Student: The target is a GNAT family acetyltransferase from Bacilli: MLTLQQMSREEYTNYLSNAVIDYAADKITAGTWTKDEAIGLANDAFADLLPQGIDTPNEYLYTIHRSNIPIGHIWLHYKDQAAFIYDFLIFADYRNKGYGSEAMTCLEQRAKQIGAVKLSLHVFAHNKQAVHVYEKAGFQYTDHTMAKNI

The starting minibinder is: QPYPETELFRVLKAIFKQILLTSGKSEEVLEQQLIQLLIKFGYSEEEAEDRARQLFEAIREDLQ

Structure prediction before any mutation:
């Protein structure tokens, strides 16, 4: 039912603009970056991770489809038999329908096909809905990073 | 007062210029969206309005 399709160049351009904004917002919420620096730092982070854009080796940028309708996106990083989820989003209109869990099952199979024996991720503590999806999919915390202002 | 040319201004200008040229949305709609984004980032309503106005002024200059 769900499929993972490599982003087109047009899809990638739209994805990147939104992803930079969202990442900056998450970093501000987490207290890691100030509002004045966040967009610049987010932009630099994506440029560093995707130096050849959609064509960057070992970076798999997918649109999630349901019945040929785009419902979200995934960015999977692969290295040395390990895969890391850099980004995973179900678009707002498709949330709370079990598609997040179904997409995780689909992604796990794709990661195995690529050669991964381990799947890892980072999730912001304030993103409670994503945390729930990952825990239900069998992910377990390896550590916590905590901070406070003084 | 115009806000200084910062990394924030430069990157947001590039993003919103691209959206303006490709989305079919009006400047008015996009300026309001930018205001709400800046408020979400923690800017005051007044500061968000000032920054968004200046950013779209700069976009218009680029397109002339």
């Amino acid at each position: 039912m769900l499929t993972l399709q490599q982003m087109s160049r047009e899809e990638y351009t739209n994805y990147l603009s939104n992803a930079v904004i969202d990442y900056a917002a998450d970093k501000i919420t987490a207290g890691t970056w100030t509002k004045d620096e966040a967009i610049g730092l987010a932009n630099d982070a994506f440029a560093d991770l995707l130096p050849q854009g959609i064509d960057t080796p070992n970076e798999y940028l997918y649109t999630i489809h349901r019945s040929n309708i785009p419902i979200g996106h995934i960015w999977l990083h692969y290295k040395d038999q390990a895969a890391f989820i850099y980004d995973f989003l179900i678009f707002a209109d498709y949330r709370n329908k079990g598609y997040g869990s179904e997409a995780m099952t689909c992604l796990e199979q794709r990661a195995k096909q690529i050669g991964a024996v381990k799947l890892s991720l980072h999730v912001f503590a304030h993103n409670k809905q994503a945390v729930h999806v990952y825990e239900k999919a069998g992910f377990q915390y390896t550590d916590h990073t905590m901070a406070k202002n003084i | 007062q115009p806000y200084p040319e910062t990394e924030l201004f430069r990157v947001l200008k590039a993003i919103f210029k691209q959206i303006l040229l490709t989305s079919g949305k009006s400047e008015e709609v996009l300026e309001q969206q930018l205001i709400q984004l800046l408020i979400k980032f923690g800017y005051s309503e007044e500061e968000a309005e000032d920054r968004a106005r200046q950013l779209f002024e700069a976009i218009r200059e680029d397109l002339q």

Tutor: All structures and effects on binding here are computational predictions, not measurements.

Student: What does the binder substitution F41Y do?

Tutor: F41 is in helix 2, with unknown partners because the starting design has no reliable placement on the target. The variant scores below the start and is dropped. Its placement is also uncertain, so contacts cannot explain the result.

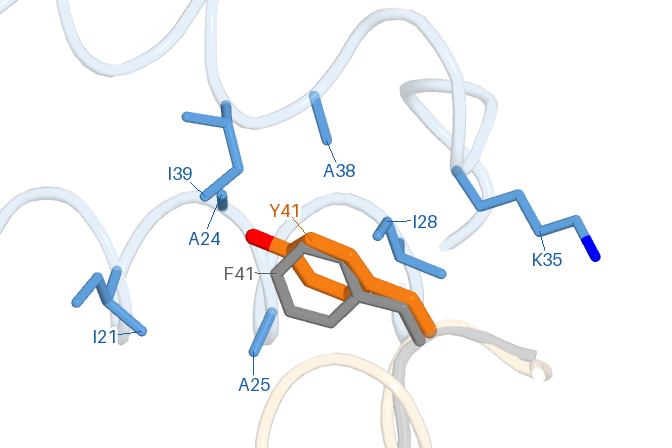
F41Y is shown with the old side chain gray, the new one orange, and target residues, including A24, A25 and I28, blue. Each close-up shows one of several predicted models, with close polar atoms joined by dashes; some don't hold up in repeat predictions, and the text doesn't count them.

Student: What about K40R?

Tutor: K40, also in helix 2, likewise has no trustworthy contacts. The substitution is predicted to be beneficial, giving the best design so far. The binder now adopts a defined position, with R40 forming a salt bridge to target D22. Both residues are positive, so arginine's longer reach and broader hydrogen-bonding group probably matter.

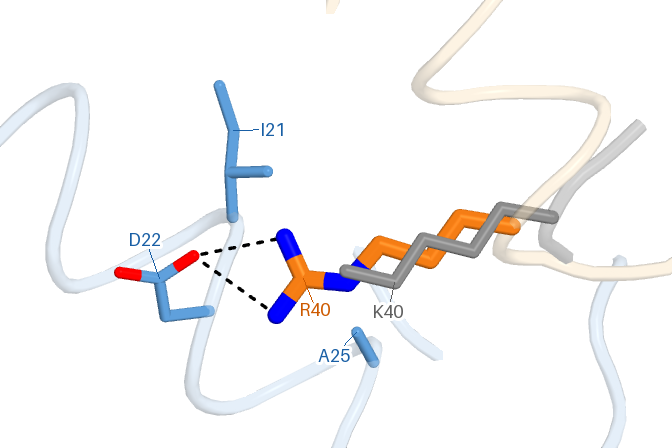
K40R is shown with target I21, D22 and A25.

Student: Building on that, how does E7H+Q18T fare?

Tutor: Both are in helix 1. E7 touches target G40 and lies near the similarly charged D44, while Q18 rests against target T13. The predicted effect is negative, and the placement becomes uncertain. Removing a repulsion sounds helpful, but the two effects cannot be separated.

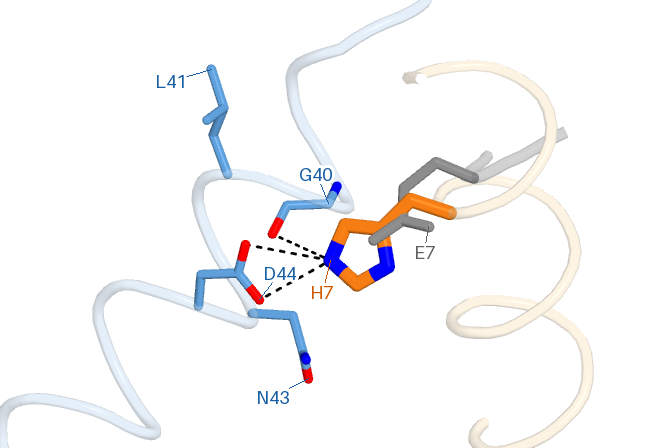
E7H is shown with target G40, N43 and D44.

Student: And G42E+Y43D?

Tutor: In the loop after helix 2, G42 grazes target K35, while Y43 lies against that lysine and hydrogen-bonds to target D36. This variant scores far below the best design so far and has no dependable placement. New acids near target D36 could be repelled, though losing the ring or glycine's flexibility might also contribute.

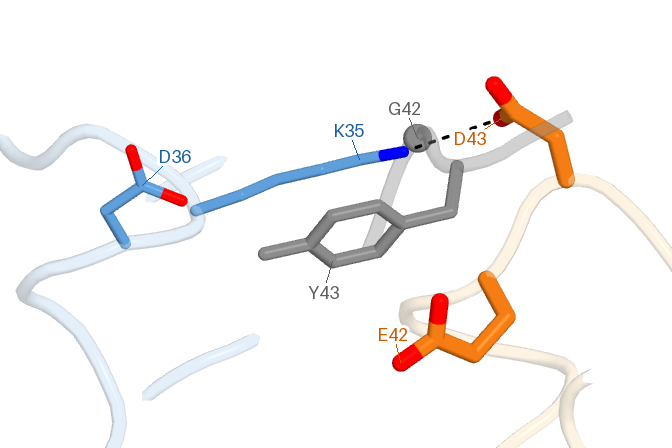
G42E+Y43D is shown with target K35 and D36.

Student: What happens with Q18M?

Tutor: Q18 contacts target T13, and methionine there makes a poorer predicted binder. The docking becomes unclear, leaving no contacts to explain why.

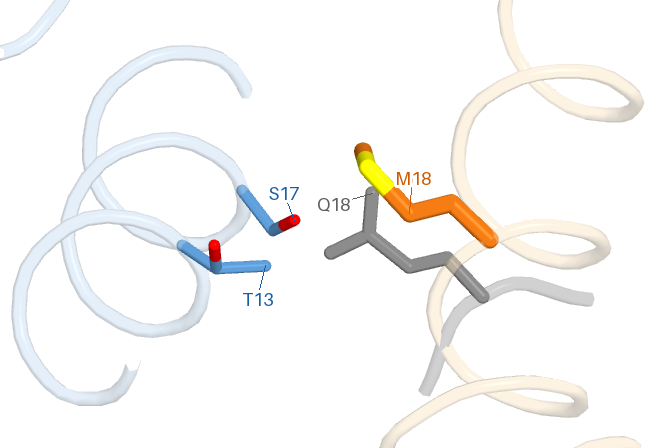
Q18M is shown with target T13 and S17.

Student: How about L8R?

Tutor: L8, in helix 1, leans on target I39. The substitution is predicted to be strongly deleterious, and the binder loses its defined position. A long, positive side chain may fit badly near the target's hydrophobic I39 and positive K35.

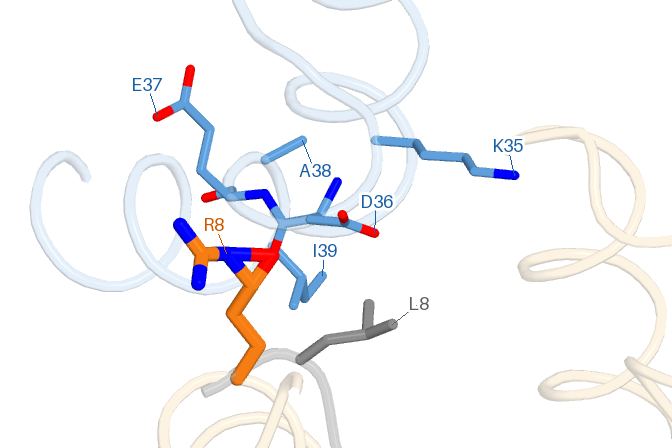
L8R is shown with target K35, D36 and I39.

Student: What does F41I do?

Tutor: In the best design so far, F41 nestles among target A24, A25, I28 and I39. The predicted effect is strongly negative, with no reliable placement. The smaller, branched isoleucine probably cannot cover this nonpolar patch. Tyrosine also scores below phenylalanine, in the starting design, suggesting a preference for a ring without a hydroxyl.

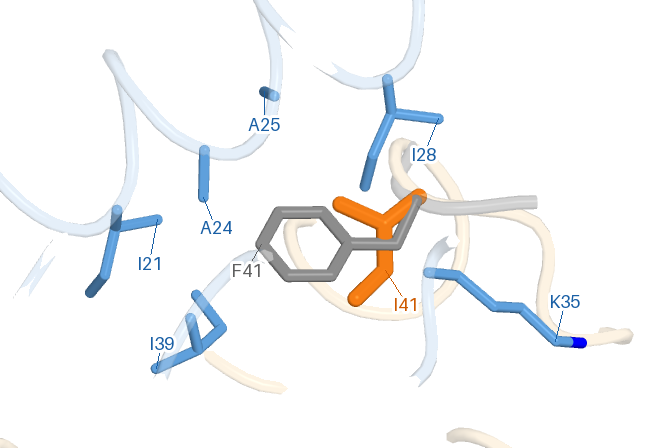
F41I is shown with target A24, A25, I28 and I39.

Student: And L8Q?

Tutor: This again replaces the leucine against target I39. The variant scores far above the best design so far and takes its place. Q8 still touches I39 and adds a hydrogen bond to the backbone of target K35. Binder Y43 also bonds to that backbone, and binder R51 gains a salt bridge to target D36, although F41 loses target A24. Uncharged yet polar, glutamine may suit this site better than leucine or arginine, letting its neighbors settle.

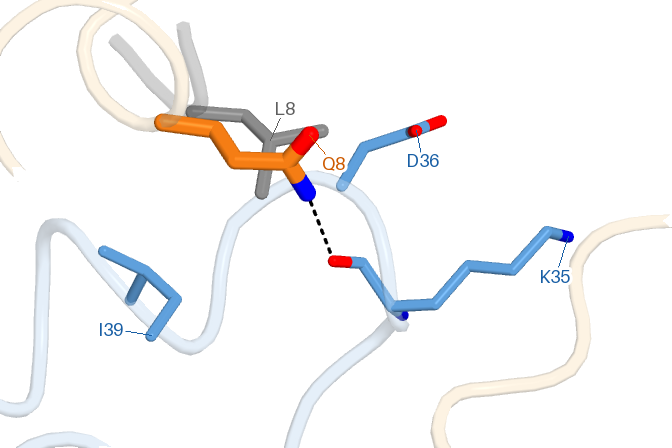
L8Q is shown with target K35, D36 and I39.

Student: With K40R and L8Q in place, what about L37V+L55I?

Tutor: L37 in helix 2 touches target I21, while L55 in helix 3 has no consistent target partner. The result is a better predicted binder, and both substitutions are kept. V37 retains the contact, and binder F16, I19 and R40 now reach target I21, S17 and A25, respectively. The helices may seat more closely, but neither substitution can take the credit alone.

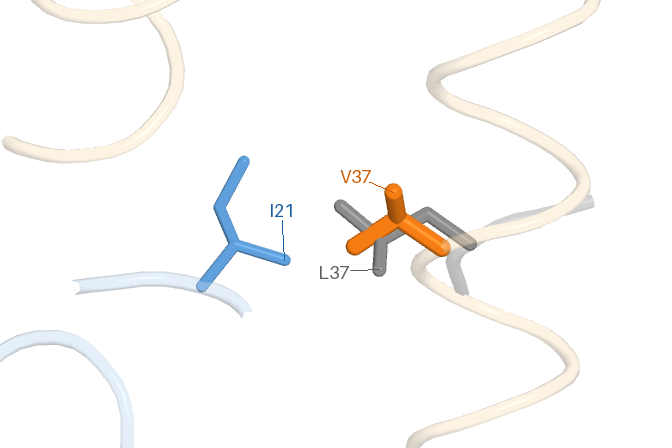
L37V is shown with target I21.

Student: How does Q33E fare?

Tutor: Q33, in helix 2, makes no lasting contact with the target. The substitution is predicted to be neutral and is not kept. E33 finds no partner either, which probably explains why the charge matters little.

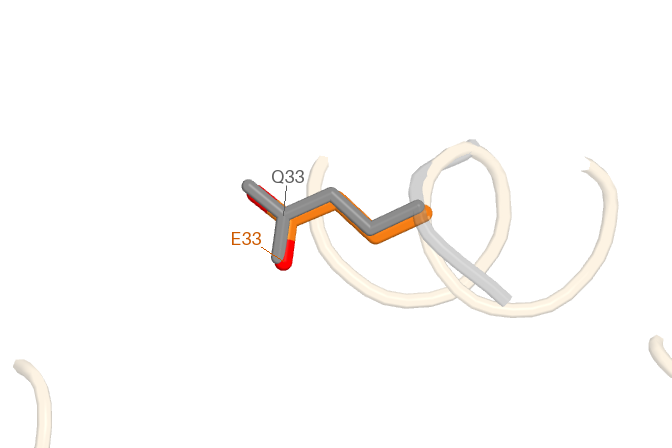
Q33E is shown with no target residue near enough to draw.

Student: What happens with L12E?

Tutor: L12, in helix 1, sits against target I39. The variant scores far below the best design so far. E12 still touches I39, and binder Q8 and I15 gain contacts with target D36 and I39, respectively, but the R51 salt bridge to target D36 disappears. Pressing a charge against a hydrophobic side chain is probably costly.

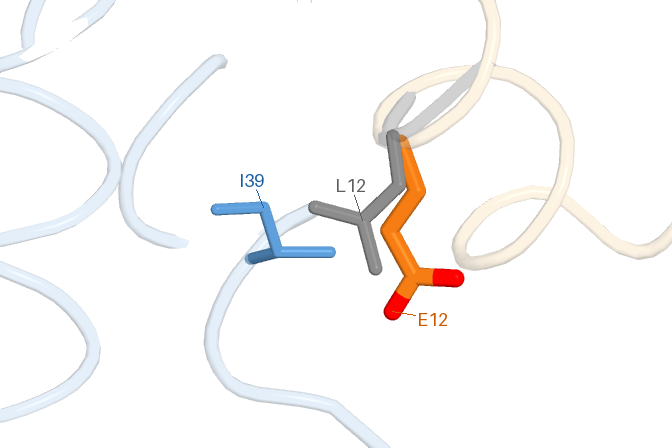
L12E is shown with target I39.

Student: And Q18L?

Tutor: Q18 still rests on target T13. The variant scores about level with the best design so far, so glutamine stays. L18 makes the same contact, suggesting the amide is dispensable here. That leaves methionine's lower score, in an earlier background, unexplained.

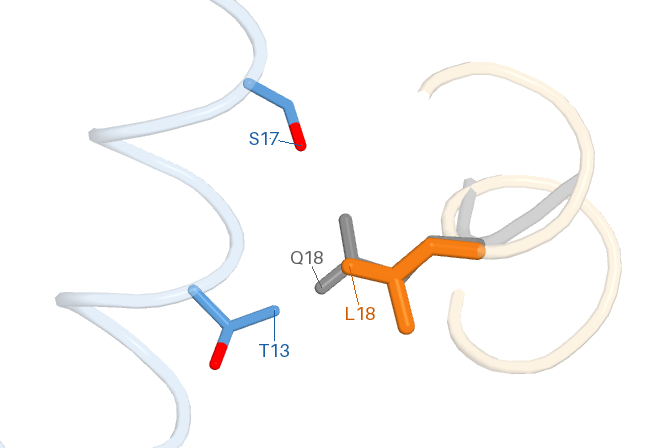
Q18L is shown with target T13 and S17.

Student: What about Q8A+Q54L?

Tutor: Q8 bonds to the target's K35 backbone and touches I39, while Q54 in helix 3 has no regular target contact. The predicted effect is neutral, and neither is kept. A8 only brushes target D36 and I39. Unless Q54L compensates, the hydrogen bond is dispensable by now, and part of the gain from L8Q may come from removing leucine.

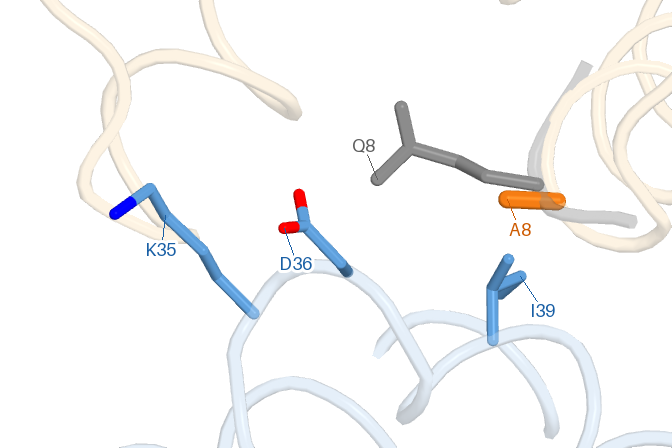
Q8A is shown with target K35, D36 and I39.

Student: What does V11W do?

Tutor: V11, in helix 1, contacts target I39 and N43. Tryptophan makes a poorer predicted binder. W11 keeps both partners and adds target G40, while binder I15 shifts from target I21 to I39. The bulky ring may push the helix out of its preferred seating.

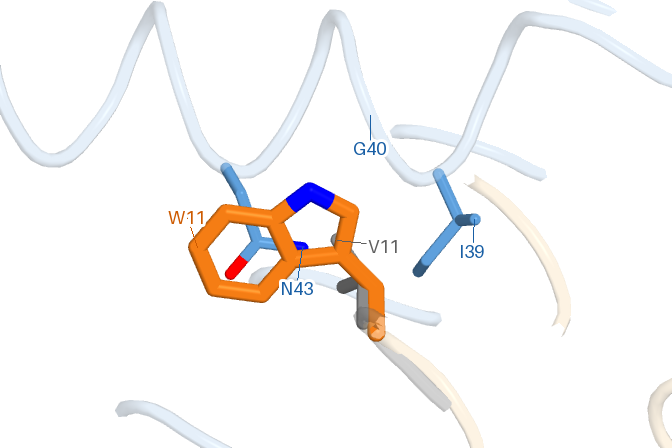
V11W is shown with target I39, G40 and N43.

Student: How about R40Y?

Tutor: R40 pairs with target D22 and lies against A25. The substitution is predicted to be deleterious. Y40 keeps the A25 contact but cannot form the salt bridge, the likely reason for the drop.

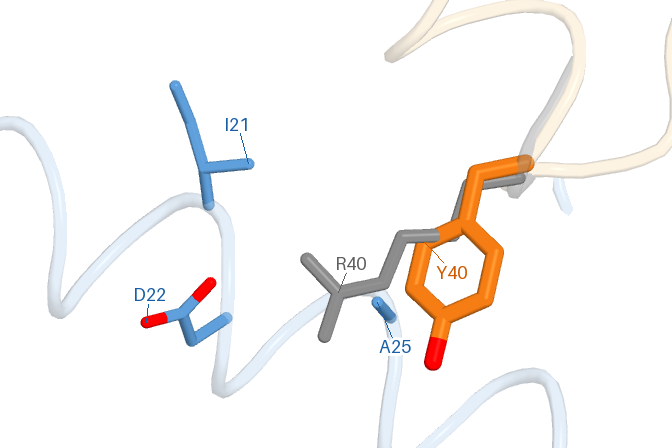
R40Y is shown with target I21, D22 and A25.

Student: And Y43S?

Tutor: Y43, in the loop, lies along target K35 and hydrogen-bonds to its backbone and to target D36. The variant scores below the best design so far. S43 only skims K35, probably being too short to make those bonds. A new salt bridge from binder E47 to target K35 apparently does not compensate.

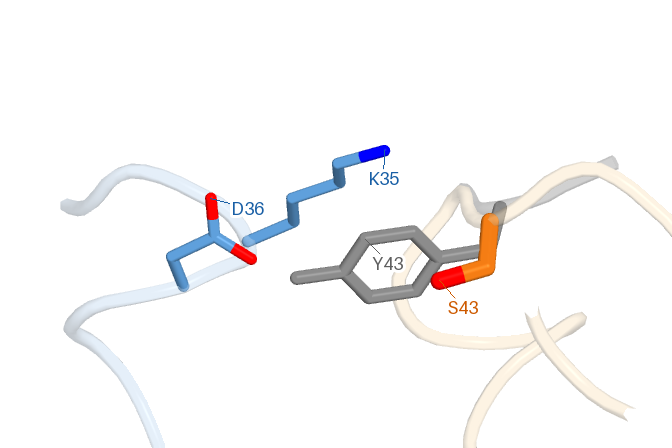
Y43S is shown with target K35 and D36.

Student: Which design is best overall?

Tutor: The one carrying L8Q+L37V+K40R+L55I, which scores far above the start and has a confidently predicted interface: QPYPETEQFRVLKAIFKQILLTSGKSEEVLEQQLIQVLIRFGYSEEEAEDRARQIFEAIREDLQ

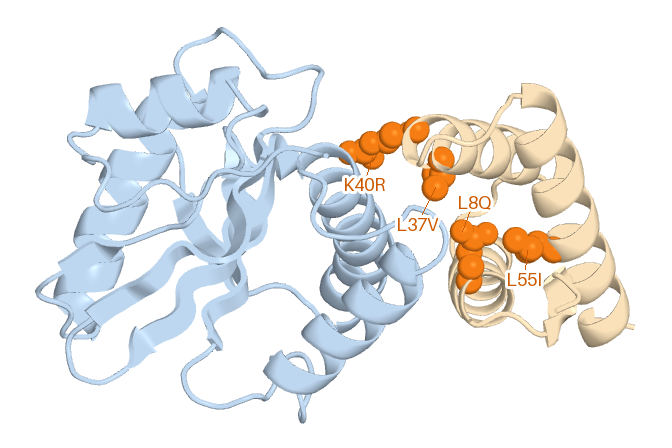
The final complex is shown with the target pale blue, the binder pale orange, and side chains differing from the start as orange spheres.

Student: So what does this target want from a binder?

Tutor: The predictions favor a nonpolar center with polar anchors around it. Binder F41 covers target I21, A24, A25, I28 and I39. A compact V11 and a hydrophobic L12 also meet target I39, while binder I15, F16, I19 and V37 cover the target helix around S17 and I21.

The favored anchors are arginine at binder position 40 for target D22, and tyrosine at 43 for target K35 and D36. Binder R51 also pairs with D36, though no variant tests it directly. At binder position 8, glutamine is favored and alanine appears tolerated, while position 18 accepts glutamine or leucine.

The predictions argue against arginine at 8, tryptophan at 11, glutamate at 12, methionine at 18, paired acids at 42 and 43, and giving up R40, F41 or Y43.